# Single-residue edits to a minibinder against a D-alanyl-D-alanine dipeptidase

The target was D-alanyl-D-alanine dipeptidase from Cellvibrionales.

Target sequence: MDAKQSWLLALVVLTACAADNSEPPVQMEAVSAADIRVDMKYHSGDNLVGEPLDGYEANRCLLAPEAASALKEVASDLSTLGLGLVIFDCYRPQQAVNHFVRWVSEPEDFSTKEAFYPREEKSQMFARGYIAERSGHSRGATVDLGLYRLESGDLVDMGTGFDFMDERSATEFPLEDSLAVQNRLLLRDAMAARGFVNYFQEWWHYTFKPEPWPEQYFDFPVQ

Starting binder sequence: MIKEQIKRLDKAMEENLEEFKKVAKRYKAGKLSKKDFLEKLAEAGIYNQALADAREFLVEELKK

A model of the two together, with the target as the first chain:
């Protein structure tokens, strides 16, 4: 066998081995509308890890087209009440989830604890259900969001902040501030009317049902 | 059978969303009070939730 031919075959094998033979990428839509504000917390680093997560290369909300369309309808409905949507997360690449998992395994440094999990231990987040090795966000039909007032631009008070890992963040938690409870329920009603189902432990977390890709977890970057 | 019922639930969910779209249009046009709009919003959401839950139950039955 010719030595040059052996090297060419090795290069072809290396190129083929480097080529990703995973399923073709699904078609996700970047959400954009006048009354939707996008503030991807895992892109900006304003999150409980304290830094941008792997795979967030742009401040873009990617969702399955059906979920993106439904979300724009929610925004249109809420605009008639003087409210807009502020989006904190959408499609989450598996590499970002893996980044989260690594962070949980690292020693506590307290840098974000008071802001995001003052009553939780970092090491207990799997057991408490706040972090998992696979996230519904990686299936492309889940969004984390809140409300803002169109007139002032101010965030609506939801009682706790996004990613505040505490029982007080459960959607129906009986907060003493009845207005914050009303705001959570208004968001839930508006989202549900357009096909989204709330996760009961997190007032911000919604999944479009039926999901177009209910068994698939993706890892392509948010670009 | 189960697959056909899932298709019927999908259709019902689509119809519910289209009906609520008409409600939202009426409210924006000033033909519906805020109170009535919020009631219709909640009703559409409750029904959509129930349909989605039923659909998910049937999907899980297919896996058995």
């Amino acid at each position: 066998m010719d030595a040059k031919q052996s090297w060419l075959l090795a290069l072809v094998v290396l190129t083929a081995c480097a080529a990703d033979n995973s399923e073709p990428p699904v078609q996700m839509e970047a959400v954009s509308a006048a009354d939707i504000r996008v503030d991807m917390k895992y892109h900006s680093g304003d999150n409980l890890v304290g830094e941008p997560l792997d795979g967030y290369e742009a401040n873009r909300c990617l969702l399955a087209p059906e979920a993106a369309s439904a979300l724009k309808e929610v925004a249109s409905d809420l605009s008639t009440l003087g409210l807009g949507l502020v989006i904190f997360d959408c499609y989450r690449p598996q590499q970002a989830v893996n980044h989260f998992v690594r962070w949980v395994s690292e020693p506590e440094d307290f840098s974000t604890k008071e802001a995001f999990y003052p009553r939780e231990e970092k090491s207990q987040m799997f057991a408490r259900g706040y972090i998992a090795e696979r996230s519904g966000h990686s299936r492309g039909a889940t969004v984390d969001l809140g409300l803002y007032r169109l007139e002032s631009g101010d965030l609506v008070d939801m009682g706790t902040g996004f990613d505040f890992m505490d029982e007080r963040s459960a959607t129906e938690f009986p907060l003493e501030d009845s207005l914050a409870v009303q705001n959570r329920l208004l968001l839930r009603d508006a989202m549900a009317a357009r096909g989204f189902v709330n996760y009961f432990q997190e007032w911000w977390h919604y999944t479009f049902k039926p999901e177009p890709w209910p068994e698939q977890y993706f890892d392509f970057p948010v670009q | 059978m189960i697959k056909e019922q899932i298709k019927r639930l999908d259709k019902a969910m689509e119809e519910n969303l289209e009906e609520f779209k008409k409600v939202a249009k009426r409210y924006k046009a000033g033909k519906l009070s805020k109170k009535d709009f919020l009631e219709k919003l909640a009703e559409a959401g409750i029904y959509n939730q129930a349909l989605a839950d039923a659909r998910e139950f049937l999907v899980e039955e297919l896996k058995k």

All structures and changes in binding described here were predicted by computation, not measured.

## 1. F37V

F37V made predicted binding much weaker than that of the starting design, which served as the reference. F37, in the binder's second helix, had only grazed target D77, T80 and L81, yet with valine the binder could not be placed reliably. Such light contacts do not explain the loss, although the ring may have supported the binder's own fold.

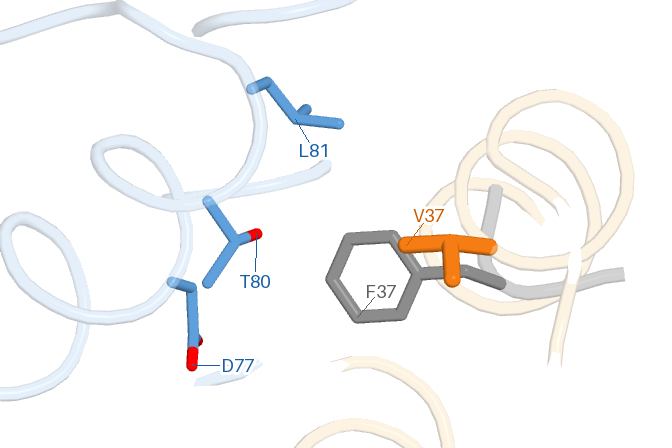
F37V beside target D77, T80 and L81, with the old side chain in gray, the new one in orange and target residues in blue. The close-ups each come from a single predicted structure, whose polar contacts are dashed; the text counts only contacts that most of the models share.

## 2. G45E

With G45E, predicted binding fell far below the reference. G45, also in the second helix, had lightly touched target A192 and A193, and the variant had no dependable docking position. Glycine has no side chain, so it may have allowed the two helical surfaces a close approach that glutamate obstructed.

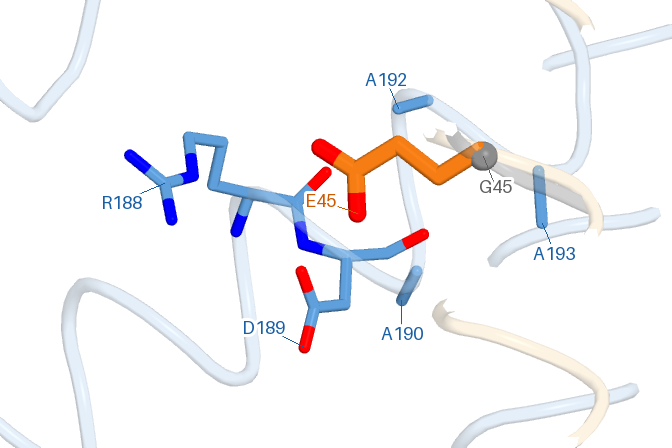
G45E overlaid on the reference pose, near target D189, A192 and A193.

## 3. A44R

A44R sharply weakened predicted binding. Binder A44, in the second helix, had rested against target A193, one methyl group meeting another. Arginine left the arrangement of the complex uncertain, probably because a long, charged side chain did not fit this small nonpolar contact.

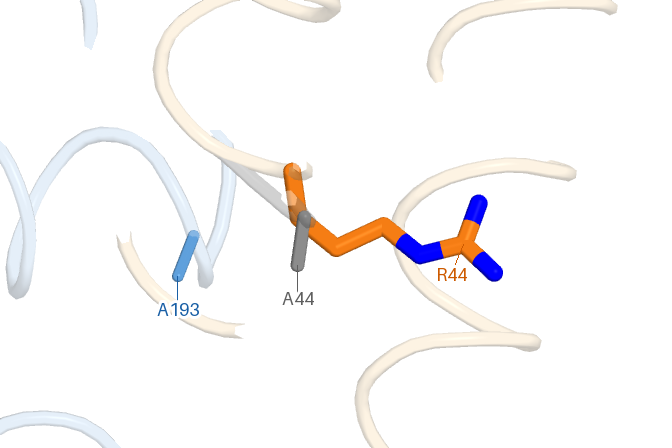
A44R next to target A193.

## 4. L38V

Predicted binding was weaker after L38V. In the reference, L38 of the second helix made a hydrophobic contact with target L81, whereas the variant settled into no clear binding mode. Valine is also nonpolar, but it is shorter and branches nearer the backbone, so it may have failed to reproduce the fit of leucine.

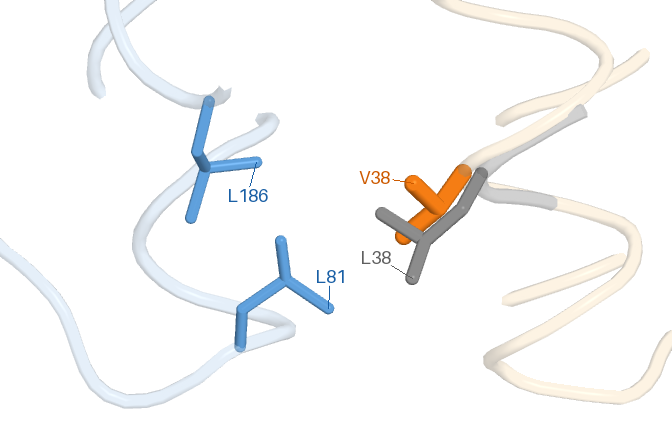
L38V superimposed on the reference pose, with target L81 and L186.

## 5. L41A

L41A produced a large drop in predicted binding. Binder L41, in the middle of the second helix, had lain across D189, A190 and A193 of a target helix. No trustworthy complex emerged with alanine. The two target alanines offer a shallow nonpolar surface, which a lone methyl group presumably could not cover.

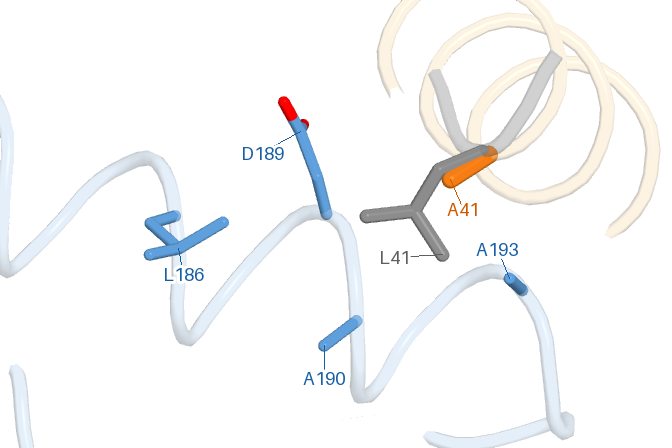
L41A placed on the reference pose, facing target D189, A190 and A193.

## 6. G45S

The G45S variant was predicted to bind much more weakly than the reference. The light contact of glycine with target A192 and A193 gave way to an unresolved binding position. Serine is small and uncharged, so the loss with glutamate was unlikely to reflect charge alone. Even a short side chain appeared to be unwelcome here.

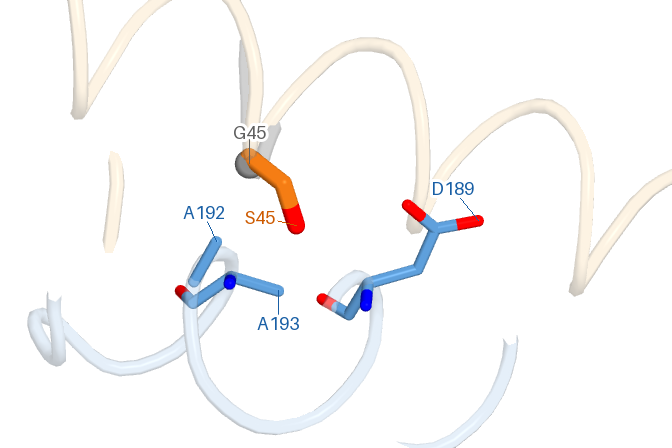
G45S overlaid on the reference pose, near target D189, A192 and A193.

## 7. L41Y

L41Y also left predicted binding much weaker. Where leucine had covered target D189, A190 and A193, tyrosine yielded no well-defined interface. Its rigid ring and polar hydroxyl may have suited this surface poorly. Together with L41A, the result suggested a need for a nonpolar side chain of intermediate size.

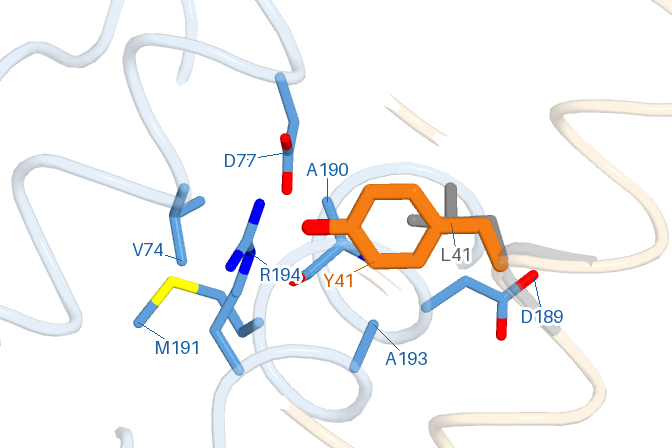
L41Y superimposed on the reference pose, among target residues including D189, A190, A193 and R194.

## 8. F37Y

Predicted binding dropped steeply with F37Y. The edit added only a hydroxyl to a ring that had skimmed target D77, T80 and L81, but the binder's placement became unreliable. Since valine had also fared badly, both the shape and the nonpolar character of phenylalanine may have mattered, for reasons its sparse target contacts did not reveal.

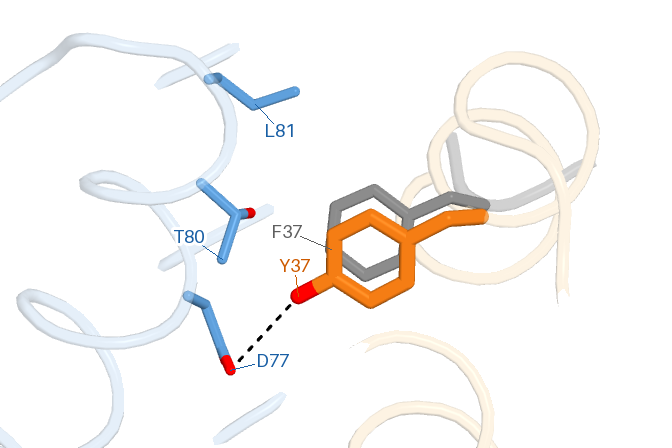
F37Y beside target D77, T80 and L81.

## 9. L38Q

L38Q weakened predicted binding. The contact between binder L38 and target L81 was replaced by no interaction that could be assigned with confidence. Glutamine has ample reach, but its polar amide was probably a poor partner for a leucine side chain.

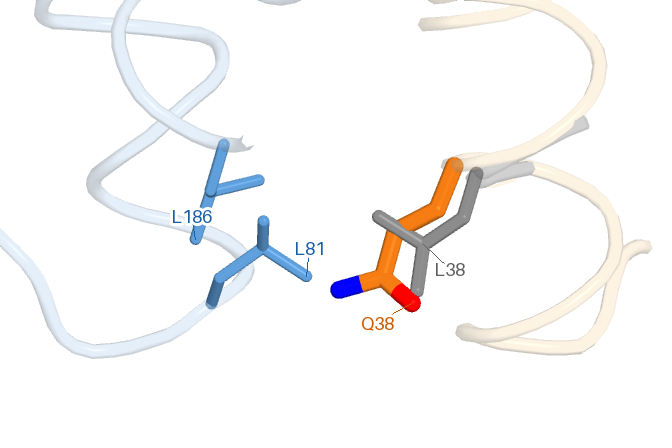
L38Q placed on the reference pose, with target L81 and L186.

## 10. K34F

For K34F, predicted binding was far weaker. K34, near the start of the binder's second helix, had leaned on target L81, presumably through the hydrocarbon part of its side chain. Phenylalanine might seem a natural partner for leucine, but it gave no reliable pose. The flexibility or charge of lysine may have mattered, though the contacts left this open.

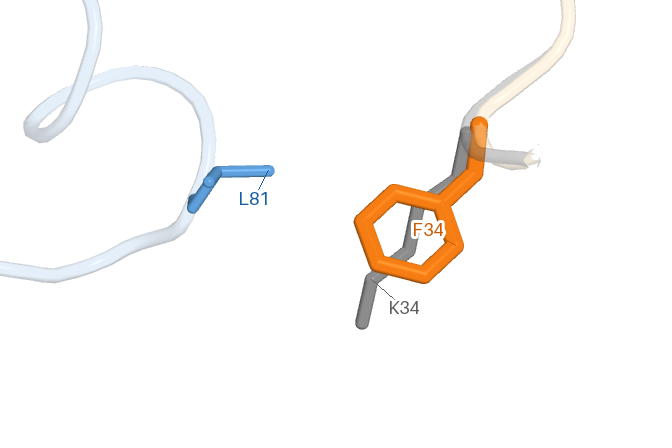
K34F overlaid on the reference pose, next to target L81.

## 11. G45Y

G45Y gave weaker predicted binding than the reference. As with the earlier replacements of this glycine opposite target A192 and A193, the binder could not be docked with certainty. The loss was smaller than with serine or glutamate despite the larger side chain, so crowding alone did not account for the pattern.

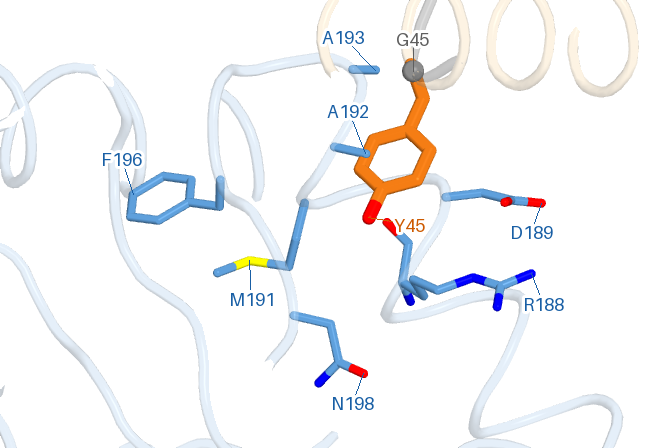
G45Y superimposed on the reference pose, near target residues including D189, A192, A193 and F196.

## 12. G45Q

A large loss of predicted binding followed G45Q. The neutral counterpart of glutamate likewise left no clear pose in place of the close approach to target A192 and A193. Charged, polar and aromatic replacements had now all fallen short of glycine, consistent with a site that preferred no side chain.

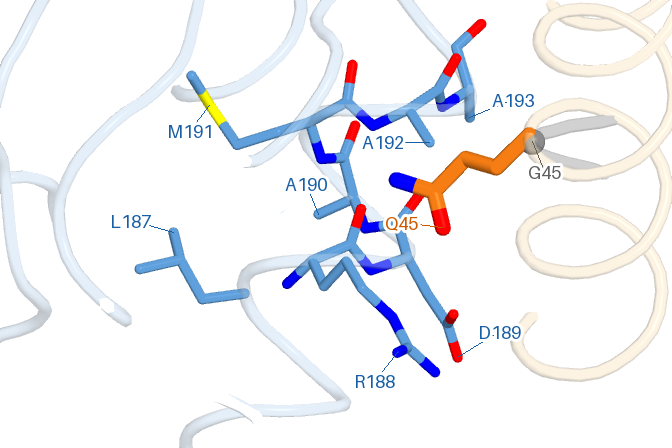
G45Q placed on the reference pose, near target residues including D189, A192 and A193.

## 13. L38M

With L38M, the binder was predicted to bind more weakly. Methionine is nonpolar and similar in volume to leucine, yet the contact with target L81 gave way to an uncertain complex. Taken with valine and glutamine, this suggested that the particular branched shape of leucine mattered beyond its hydrophobicity.

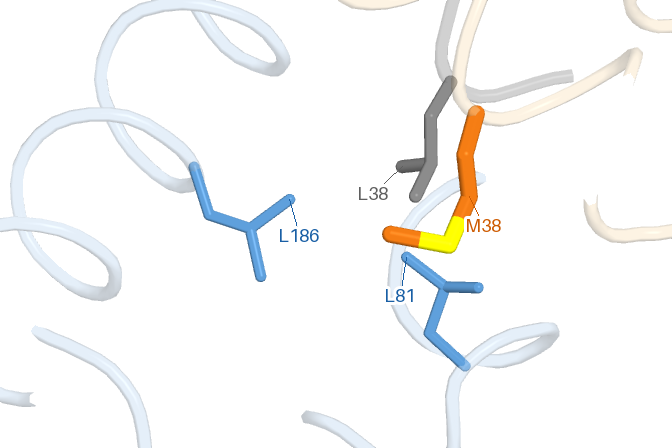
L38M beside target L81 and L186.

## 14. M13K

M13K made predicted binding much stronger. M13, in the binder's first helix, had only brushed K209 and P210 in a target loop. K13 formed a hydrogen bond to the backbone of K209, and binder N48 gained one to the backbone of target A193. The lysine amino group can donate to a backbone carbonyl, as the methionine side chain cannot, and this may have helped fix the binder's position. The variant became the reference.

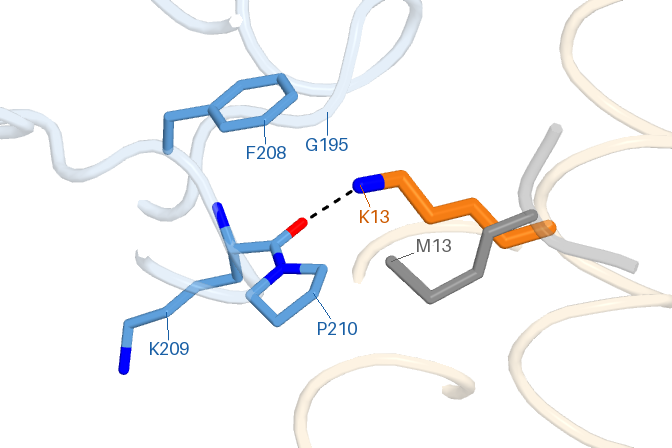
M13K with target G195, F208, K209 and P210.

## 15. A44I

Relative to the new reference, A44I greatly weakened predicted binding. Binder A44 had sat against target A193, and with isoleucine no convincing pose was found. A nonpolar replacement had thus fared badly, as the charged arginine had, pointing to limited space as the likely constraint. M13K was retained without this edit.

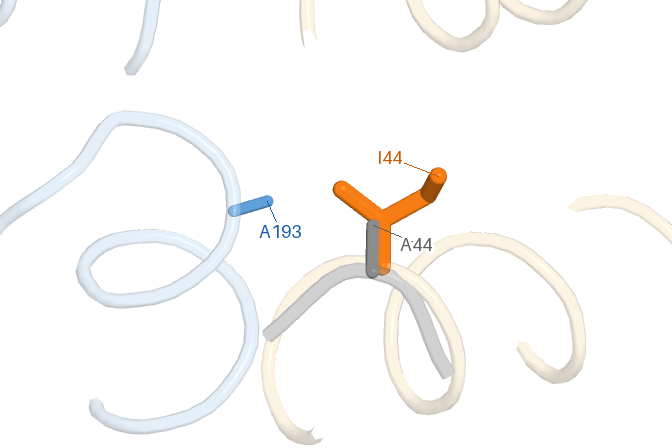
A44I next to target A193.

## 16. K21R

Predicted binding became stronger with K21R. K21, in the first helix, had made only marginal contact with target R194. R21 formed a salt bridge with target E73, and binder A52 gained a contact with target K209. The longer reach and broad guanidinium group of arginine probably suited the carboxylate, apparently outweighing the nearby like charge of R194. The reference now carried M13K + K21R.

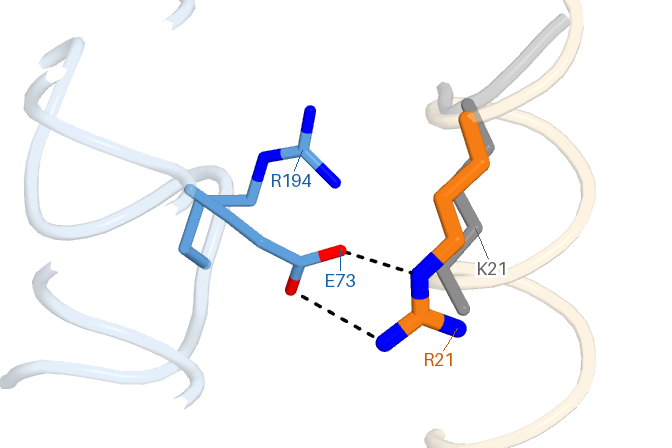
K21R with target E73 and R194.

## 17. Y27F

Y27F strengthened predicted binding. Y27, late in the first helix, had rested on target T80, whereas F27 contacted both T80 and L81. The neighboring binder residue K28 lost its contact with T80. Removing the hydroxyl plausibly let the ring settle against the nonpolar L81 without burying a polar group. The edit was kept.

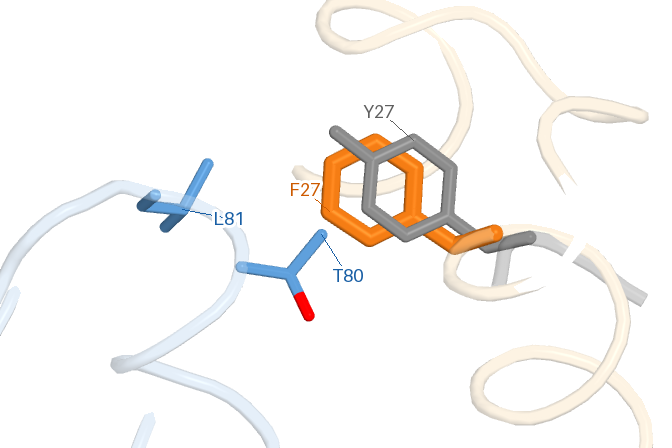
Y27F beside target T80 and L81.

## The resulting design

The best design overall carried M13K + K21R + Y27F, all in the first helix. Its predicted binding was much stronger than that of the starting design, and its interface was modelled with confidence.

Final binder sequence: MIKEQIKRLDKAKEENLEEFRKVAKRFKAGKLSKKDFLEKLAEAGIYNQALADAREFLVEELKK

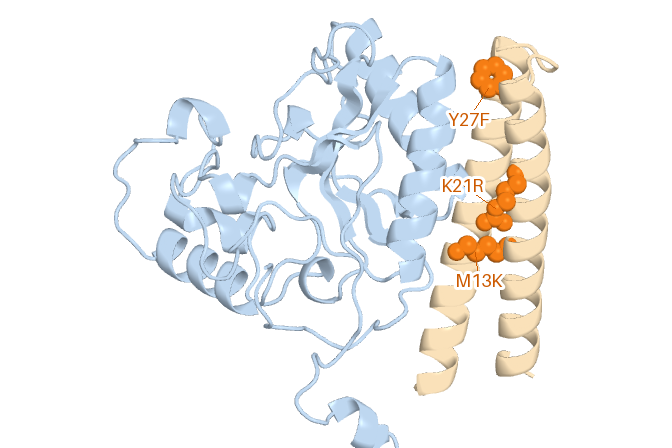
The whole final complex, with the target in pale blue, the binder in pale orange and the side chains that differ from the start as orange spheres.

## What the predictions favored at this target

The predictions favored a close fit to the target helix spanning D189 to R194. Binder L41 covered D189, A190 and A193, A44 met A193, L17 and F20 lay against R194, and N48 hydrogen-bonded to the backbone of A192 and A193. The preferred residues were a medium-sized aliphatic leucine at 41, a small alanine at 44 and glycine at 45.

Around target T80 and L81, the predictions favored phenylalanine without a hydroxyl at binder positions 27 and 37, and lysine over phenylalanine at 34. Leucine was preferred at 38, although it was not among the final design's main contacts.

Polar interactions surrounded these patches. Binder position 13 favored a lysine that could hydrogen-bond to the backbone of target K209, and position 21 an arginine that could pair with target E73. In the final model, binder K28 also hydrogen-bonded to target S76, A52 and R55 contacted K209 and P210, and E56 and K63 formed salt bridges with K209 and E215, respectively. These positions were not varied, so their importance remained untested.

The predictions argued against adding bulk at binder positions 44 and 45, shrinking or enlarging L41, and even conservative replacements of F37 or L38. Light contact alone was a poor guide to where change was tolerated, since it described F37 and G45 as well as M13 and K21. The favored edits left the second helix intact and gave first-helix side chains chemistry that matched a nearby target group.